Designing a Minibinder for PLR1

The target is chloroplastic pyridoxal reductase (PLR1) from Arabidopsis thaliana.

Target sequence: CSNNTSNITTFKPLKLPLFWPWQKVKMGPLSVSPMGFGTWAWGNQLLWGYQTSMDDQLQQAFELALENGINLFDTADSYGTGRLNGQSERLLGKFIKESQGLKGKQNEVVVATKFAAYPWRLTSGQFVNACRASLDRLQIDQLGIGQLHWSTASYAPLQELVLWDGLVQMYEKGLVRAVGVSNYGPQQLVKIHDYLKTRGVPLCSAQVQFSLLSMGKEQLEIKSICDELGIRLISYSPLGLGMLTGKYSSSKLPTGPRSLLFRQILPGLEPLLLALSEIAKKRGKTMPQVAINWCICKGTVPIPGIKSVRHVEDNLGALGWKLTNDEQLQLEYAAKESPKSMIQNIFQTR

Starting binder sequence: MKIRVEIRVESDDPEVLRYIALLIKWLVEEISKKYGVKVEVEIEERDGELRIRVEIEGDNPEALEKALEELLFRIMYLALEFGAEVEIRIERE

This is the structural model for those sequences.
Amino acid sequence: CSNNTSNITTFKPLKLPLFWPWQKVKMGPLSVSPMGFGTWAWGNQLLWGYQTSMDDQLQQAFELALENGINLFDTADSYGTGRLNGQSERLLGKFIKESQGLKGKQNEVVVATKFAAYPWRLTSGQFVNACRASLDRLQIDQLGIGQLHWSTASYAPLQELVLWDGLVQMYEKGLVRAVGVSNYGPQQLVKIHDYLKTRGVPLCSAQVQFSLLSMGKEQLEIKSICDELGIRLISYSPLGLGMLTGKYSSSKLPTGPRSLLFRQILPGLEPLLLALSEIAKKRGKTMPQVAINWCICKGTVPIPGIKSVRHVEDNLGALGWKLTNDEQLQLEYAAKESPKSMIQNIFQTR
Amino acid sequence: MKIRVEIRVESDDPEVLRYIALLIKWLVEEISKKYGVKVEVEIEERDGELRIRVEIEGDNPEALEKALEELLFRIMYLALEFGAEVEIRIERE
């Protein structure tokens, strides 16, 4: 337009979020992509069939996520089966260090890790040392988020207070930019929030199983508390270990231990899987993209796994669009009408 | 009505096996209370292996299936959190 005074069509603002990777969301002092990626499969031979021959493809998948604006990567000090204990953190650190796109900017990646509440972690100093060990495996000086992996309240409540003090010390020592928790139920989440607040430490994230297969009353209450207290909910297992992908059926089960769980739950999921399929077809999307988009619509940051370049390509398609309110309600109704749902992690408290 | 489950958990670390055994004993009691079912557990540890036999019994078939689903998920998740290998067999009556 060569004239600012006439015939300019004003663009009516639409305030609908479209979940582009550059539209970061707040997580305490951090700005993270609306979706992150989890690294549970990295070193997990049992559930995910990890072999070291896959490392090059995993590195390519990591680079693809990074190139597309993903900056949140979630790992844990317990990730890796058998002799591969800690392998997930080692691989993530290697990929960050070797990335040409991050050369000189490795600290722009938000690394979230989790510290297992092992029974031999009985002092706050031992818990802080777990954080230092994670930093060593990752080859970085500071985590974005240090998370207590689960609560010990149900079986060792005195240990839990020690672990909470460990989180305070990690923060005060500058080992983490933010602290979070995983697998905390509604009551325990409020308790740690208040504990940390009196110590000058904000609780910035809570991570729980949250998906169309895990959205019961308790999970919704956790989400509500997070919203009220300014805590960002991170959704793990947004695809229900693969049940929401449409790749499996009662006659086509995954290999390994997931087959037993899928055999019991998949037959009860037809209403939800049909709703996912119908919406995916209507929108020109895949079922995983719809399921992940739903998690983002609920105000959570989902962390689907990185298993291959193809999986990352598909999962990135969950971004840049938004389910309508009617589509969200259709999915939620179908999920409630399905007689089966995922059971929560054993460590999730009340 | 009865469901029998045999679970084998393997790990190179005997402390992991002992911890898993402790958590399974706790889990079995919580499942029994939650679903109103009778649960019996026998745990043997030998040579890097935990062998667990669980018998779930009750009058409500829906409660039995929910108890089984929770047991299987939680045991699988425990084994994965601690890097242990798991084999599971289920026998229904």

Every structure and binding outcome here is a computed prediction, with no laboratory measurement behind it.

What happens when the starting binder takes D12Q, in a loop, and V86M, on strand 4?

Result: Predicted binding stays just as poor, and the starting design remains the baseline. Neither version settles into a reliable position on the target, so there are no contacts to compare.

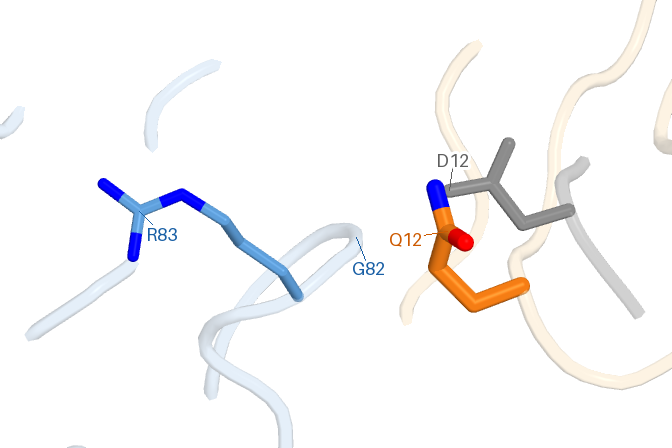
D12Q beside target G82 and R83, with the old side chain gray, the new one orange and target residues blue. Throughout, dashed lines are the polar contacts of just the one model drawn; a bond that most other predictions lack is treated as absent in the text.

What if leucine and phenylalanine trade places on helix 2, through L78F and F82L?

Result: A large predicted gain makes this candidate the baseline. The binder now has a defined placement, with its F78 against target I346 and its L82 against target Y118 and W150. The smaller leucine may fit beside those aromatic rings where phenylalanine could not, though this pair alone cannot show which mutation matters.

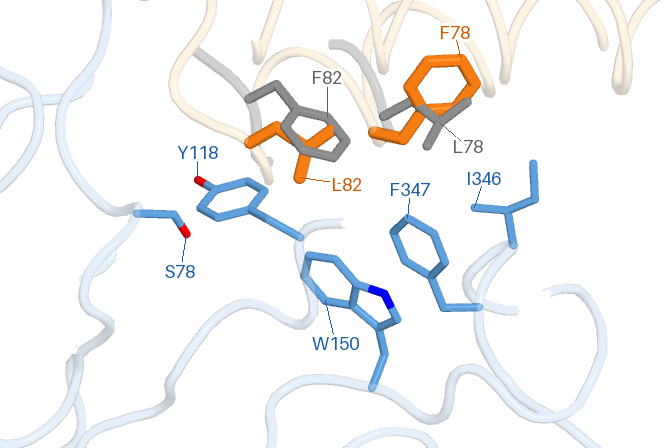
F82L and L78F with target S78, Y118, W150, I346 and F347.

How does the binder respond to E81Y alone, on helix 2?

Result: The predicted loss is large, and E81 stays. In the baseline, this residue makes a backbone hydrogen bond to target S78 and also hydrogen-bonds to target H149. With tyrosine, the binder cannot be placed reliably. This polar site probably suits a compact carboxylate better than a bulky, neutral ring.

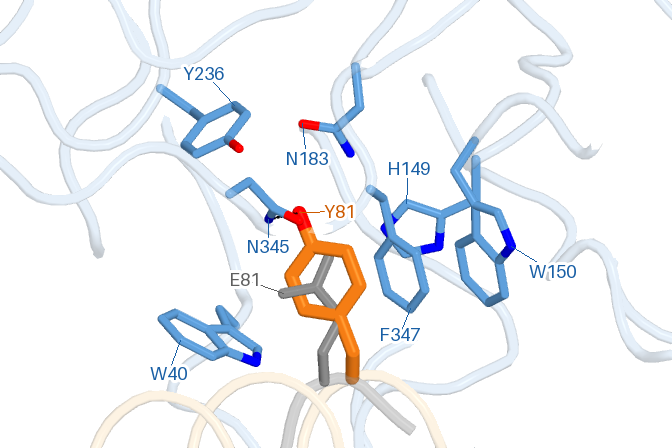
E81Y among target W40, H149, W150, N183 and N345.

What comes of pairing E69M with the reversion F78L, both on helix 2?

Result: The pair brings a predicted gain and is carried forward. Binder position 69 exchanges a salt bridge with target R263 for packing against Q264 and I265, while binder L78 keeps target I346 and adds F347. Contacts shift elsewhere too, with binder L72 reaching target L261 and binder L80 leaving target L46. Since F78 proves dispensable, F82L is the likelier source of the earlier gain.

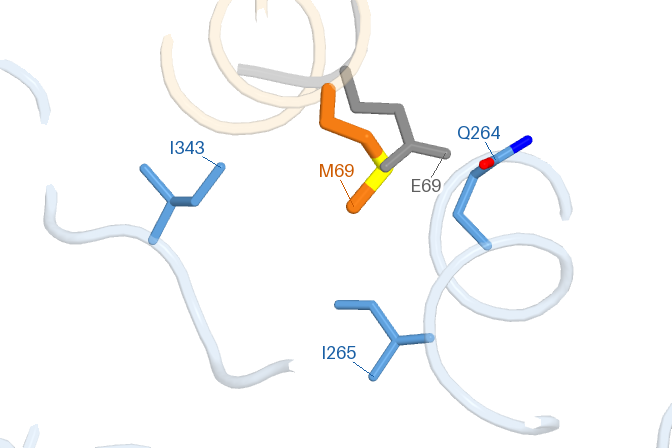
E69M near target Q264, I265 and I343, with the old binder laid onto the new pose.

Where do Y77T, on helix 2, and G83N, in the following loop, take the design?

Result: They produce a large predicted loss and are dropped. Binder Y77 had rested against target W40, Q209, Y236 and N345, hydrogen-bonding to Q209 and S237, while binder G83 had grazed the target loop around G80. The candidate has no dependable placement. Threonine may be too short to replace the tyrosine, or asparagine may disturb a turn that suits glycine.

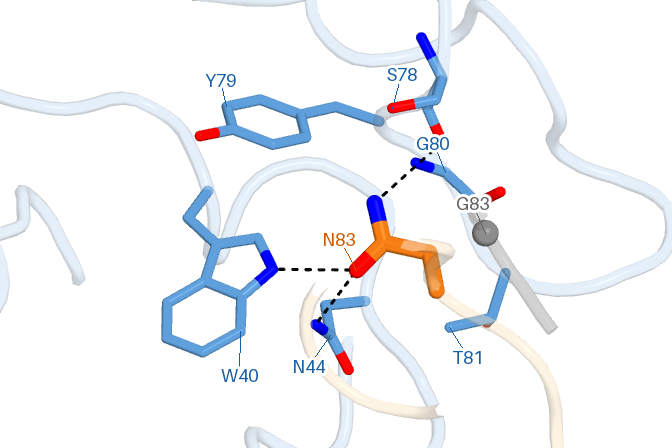
G83N with target W40, N44, S78, Y79, G80 and T81.

What about tryptophan at position 77, with Y77W accompanied by M69E on the same helix?

Result: Predicted binding is essentially unchanged, so the baseline stands. Binder W77 keeps target Y236 and N345 and adds I343 and Q344, but lacks the tyrosine's hydrogen bonds. Binder E69 leaves target I265, regains the R263 salt bridge and hydrogen-bonds to Q264. Another aromatic ring seems tolerable at 77, although the two mutations could be offsetting each other.

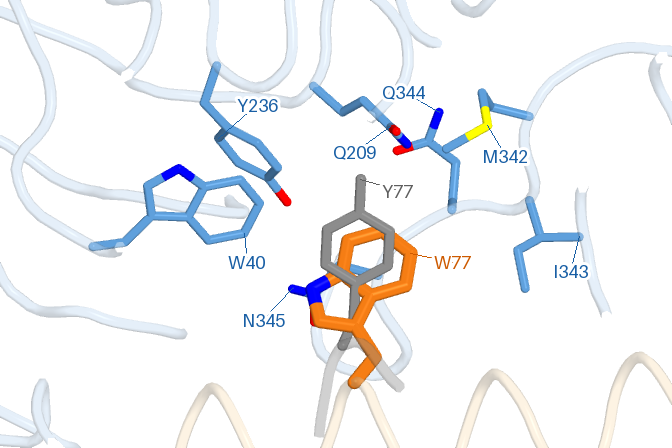
Y77W among target Q209, Y236, I343, Q344 and N345.

And if M69E is paired instead with F73Y, one helical turn away?

Result: This combination earns a predicted gain and becomes the baseline. Binder E69 keeps the methionine's contact with target I265 and this time forms a salt bridge with K340. Binder Y73 leaves target I265, stays against L261, M342 and I343, and adds hydrogen bonds to Q209 and the I343 backbone. Either set of new polar contacts could account for the improvement.

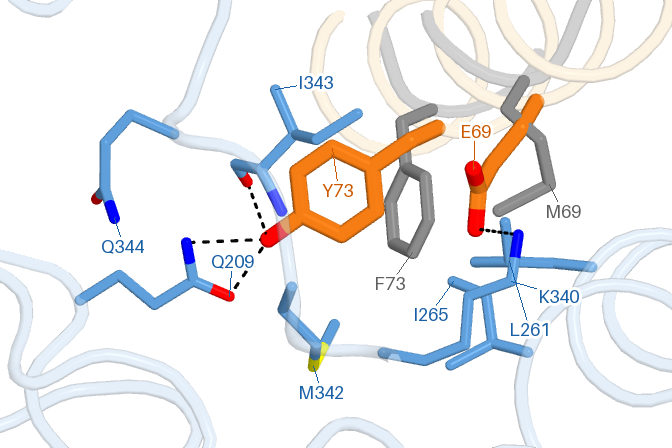
F73Y and M69E with target Q209, L261, I265, K340 and I343.

How does a candidate with E65T and L82Y, at opposite ends of helix 2, fare?

Result: It suffers a large predicted loss and is set aside. The baseline's E65 hydrogen-bonds to target Q264 and its L82 lies against target W150, whereas the candidate finds no convincing position. The designs with F82 had the same trouble, which suggests that an aromatic ring is too bulky here, but E65T may contribute.

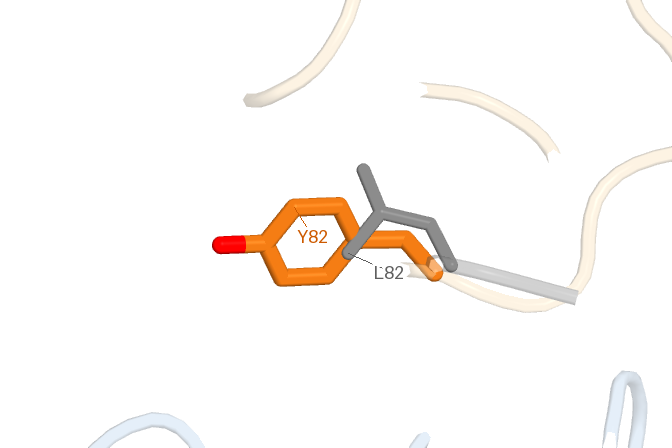
L82Y, with the old binder laid onto the new pose and no target residues drawn.

What is the effect of E69Q together with Y73F on helix 2?

Result: A predicted loss follows, and neither mutation is kept. The binder's neutral Q69 touches target I265 and I343 but has no salt bridge to K340. Binder F73 retains hydrophobic packing while giving up the tyrosine's hydrogen bonds. Both sets of polar contacts disappear together, so their costs cannot be separated.

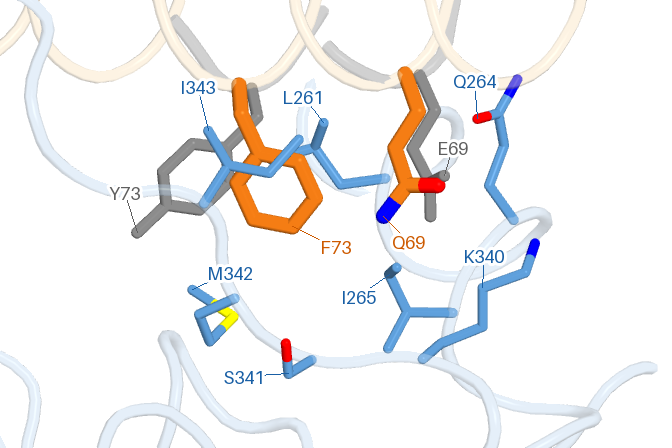
Y73F and E69Q beside target L261, I265, K340, M342 and I343.

What happens when the loop after helix 2 takes larger side chains, through G83H and A84T?

Result: This is probably a predicted loss, and the baseline is retained. Where glycine made only glancing contact, binder H83 presses against target N44 and S78 through T81, hydrogen-bonding to the G80 backbone. Binder T84, like the alanine, only brushes the target. Elsewhere, helix 1 gains contacts with target S154 and Y155, but binder V16 leaves target Y118 and binder L72 leaves target L260. A bulkier loop may shift the whole binder.

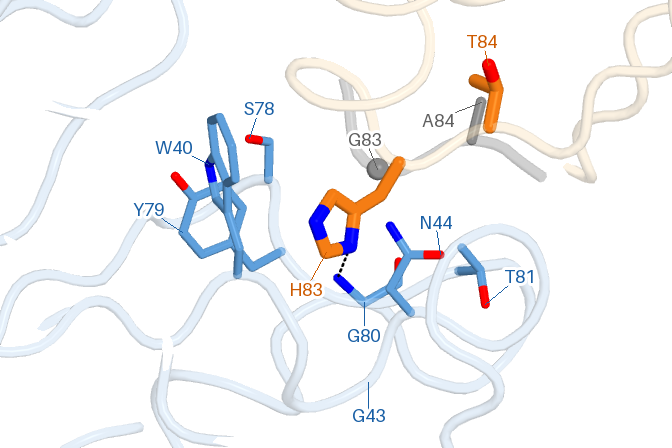
G83H and A84T with target N44, S78, Y79, G80 and T81.

How does Y73F turn out when its partner on helix 2 is E70A?

Result: The outcome is a predicted gain, and both mutations enter the baseline. Binder A70 only skims target I343, where glutamate had packed. Binder F73 trades its hydrogen bonds for a wholly hydrophobic setting among target L261, I265, M342 and I343. Those bonds are evidently not essential, which hints that the earlier loss with Y73F owed more to removing the charge of binder E69.

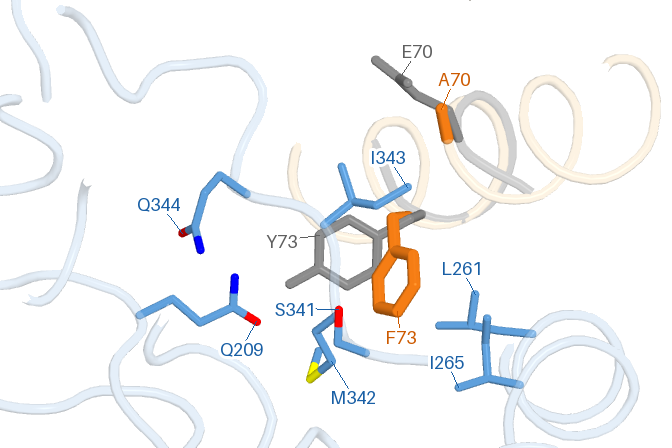
Y73F and E70A near target Q209, L261, I265, M342 and I343.

What follows from reversing one of those mutations with A70E and adding L72M on the same helix?

Result: The candidate shows a predicted loss, so A70 and L72 remain. Binder E70 again rests on target I343, but binder M72 touches only target L260, whereas leucine also reached L261. Branched leucine may fit that surface better, or alanine may better support the helix.

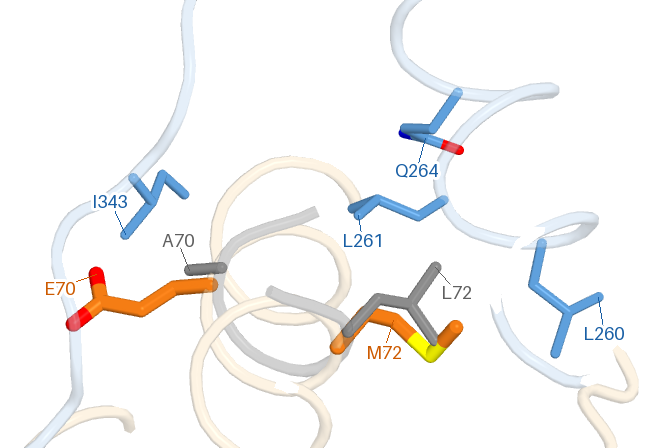
L72M and A70E with target L260, L261, Q264 and I343.

What do two conservative mutations do, Y19F on helix 1 and L80I on helix 2?

Result: Together they give a predicted gain and are adopted. Binder F19 loses hydrogen bonds to target W150 and Y155 but packs against Y118, P119, W150 and Y155. Binder I80 keeps only target L47, where leucine also touched W40 and W48. The largely aromatic patch around position 19 may prefer a ring with no hydroxyl to bury, but contacts mostly decline and do not clearly explain the gain.

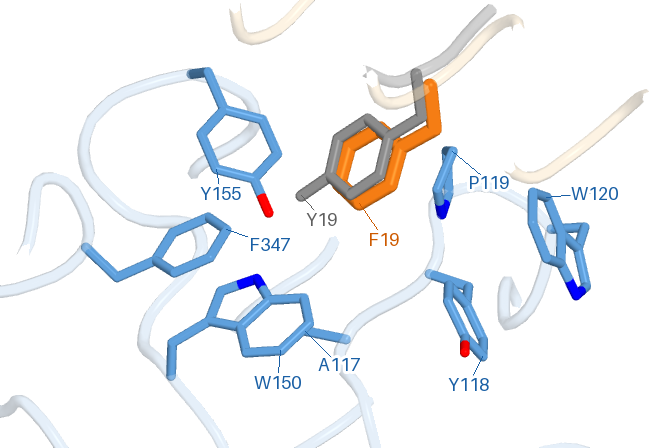
Y19F among target Y118, P119, W120, W150, Y155 and F347.

How does the loop mutation D12N combine with V16M and L23W on helix 1?

Result: The prediction hardly moves, and the baseline holds. Binder N12 loses the aspartate's hydrogen bond to the target R83 backbone, while binder M16 meets target Y118 and W120 just as valine did. Binder W23 extends beyond target F347 to Y155 and I346, but binder W26 loses target S154 and I346. The larger ring may simply redistribute the packing.

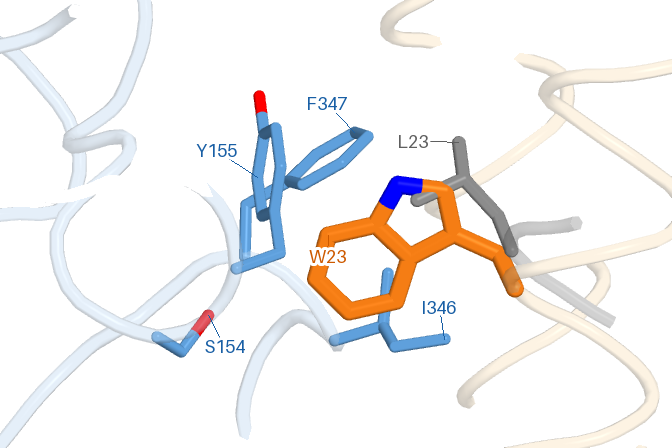
L23W beside target S154, Y155, I346 and F347.

What if two side chains are shortened, with M76L on helix 2 and E85D on strand 4?

Result: There is no clear predicted gain or loss, and the candidate is not kept. Binder L76 holds target P257 while exchanging L47 and R258 for L261. Binder D85 preserves hydrogen bonds to target T81 and the L46 backbone, but no longer reaches Q45. Both mutations conserve the side chain's chemistry, which may be why they are tolerated.

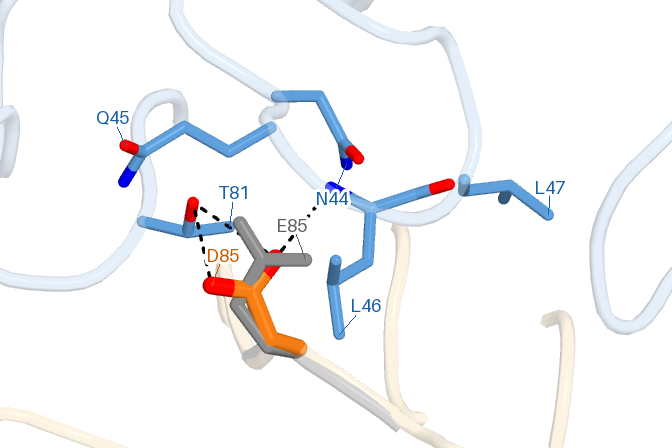
E85D with target N44, Q45, L46, L47 and T81.

How does E85D fare alongside E15R on helix 1 and E49K on strand 3?

Result: A slight predicted gain carries all three into the baseline. Binder R15 lies against target W120 as glutamate did, position 49 makes no lasting contact in either form, and binder D85 again gives up target Q45. Binder F19, F73 and L78 pick up target F347, M243 and I346, respectively. Arginine's positive charge may suit the tryptophan ring, but no single mutation can be credited.

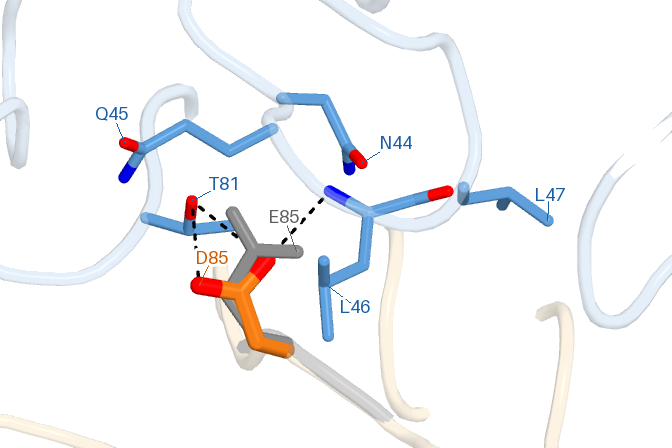
E85D beside target residues N44 through L47 and T81.

That candidate is the best design overall, with a large predicted gain over the start. It carries E15R, Y19F, E49K, E70A, L80I, F82L and E85D.

Final binder sequence: MKIRVEIRVESDDPRVLRFIALLIKWLVEEISKKYGVKVEVEIEERDGKLRIRVEIEGDNPEALEKALEALLFRIMYLAIELGADVEIRIERE

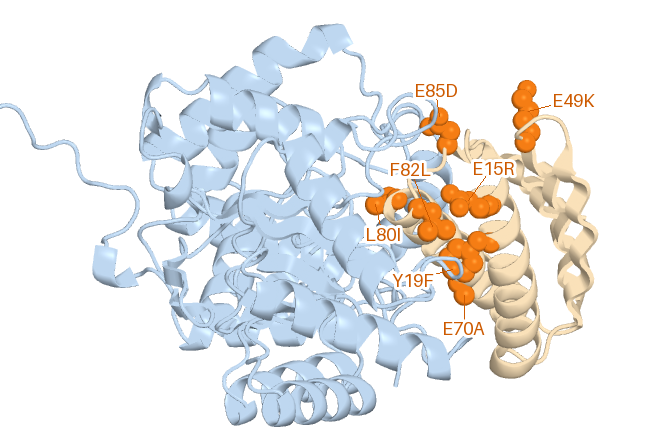
The whole final complex, with the target pale blue, the binder pale orange and side chains that differ from the start as orange spheres.

Against PLR1, the predictions favor an interface built around binder helix 2, with polar anchors set among hydrophobic side chains. The anchors are E81, hydrogen-bonded to target H149, N183 and N345; Y77, packed against target Y236 and hydrogen-bonded to Q209 and S237; and E69, paired with target K340. Binder L72, F73 and M76 cover the hydrophobic surface around target L261, while binder L78, I80 and L82 meet target I346, L47 and W150, respectively. Alanine suffices at position 70.

On either side, the predictions favor hydrophobic helix 1 residues, including V16 and F19, against the target's aromatic patch, and an acidic residue at binder position 85 to hydrogen-bond with target L46 and T81.

The clearest thing to avoid is tyrosine at binder position 81. With less certainty, because the mutations came in pairs, the predictions also disfavor aromatic rings at 82, a short side chain at 77, glutamine at 69, methionine at 72 and larger residues in place of G83.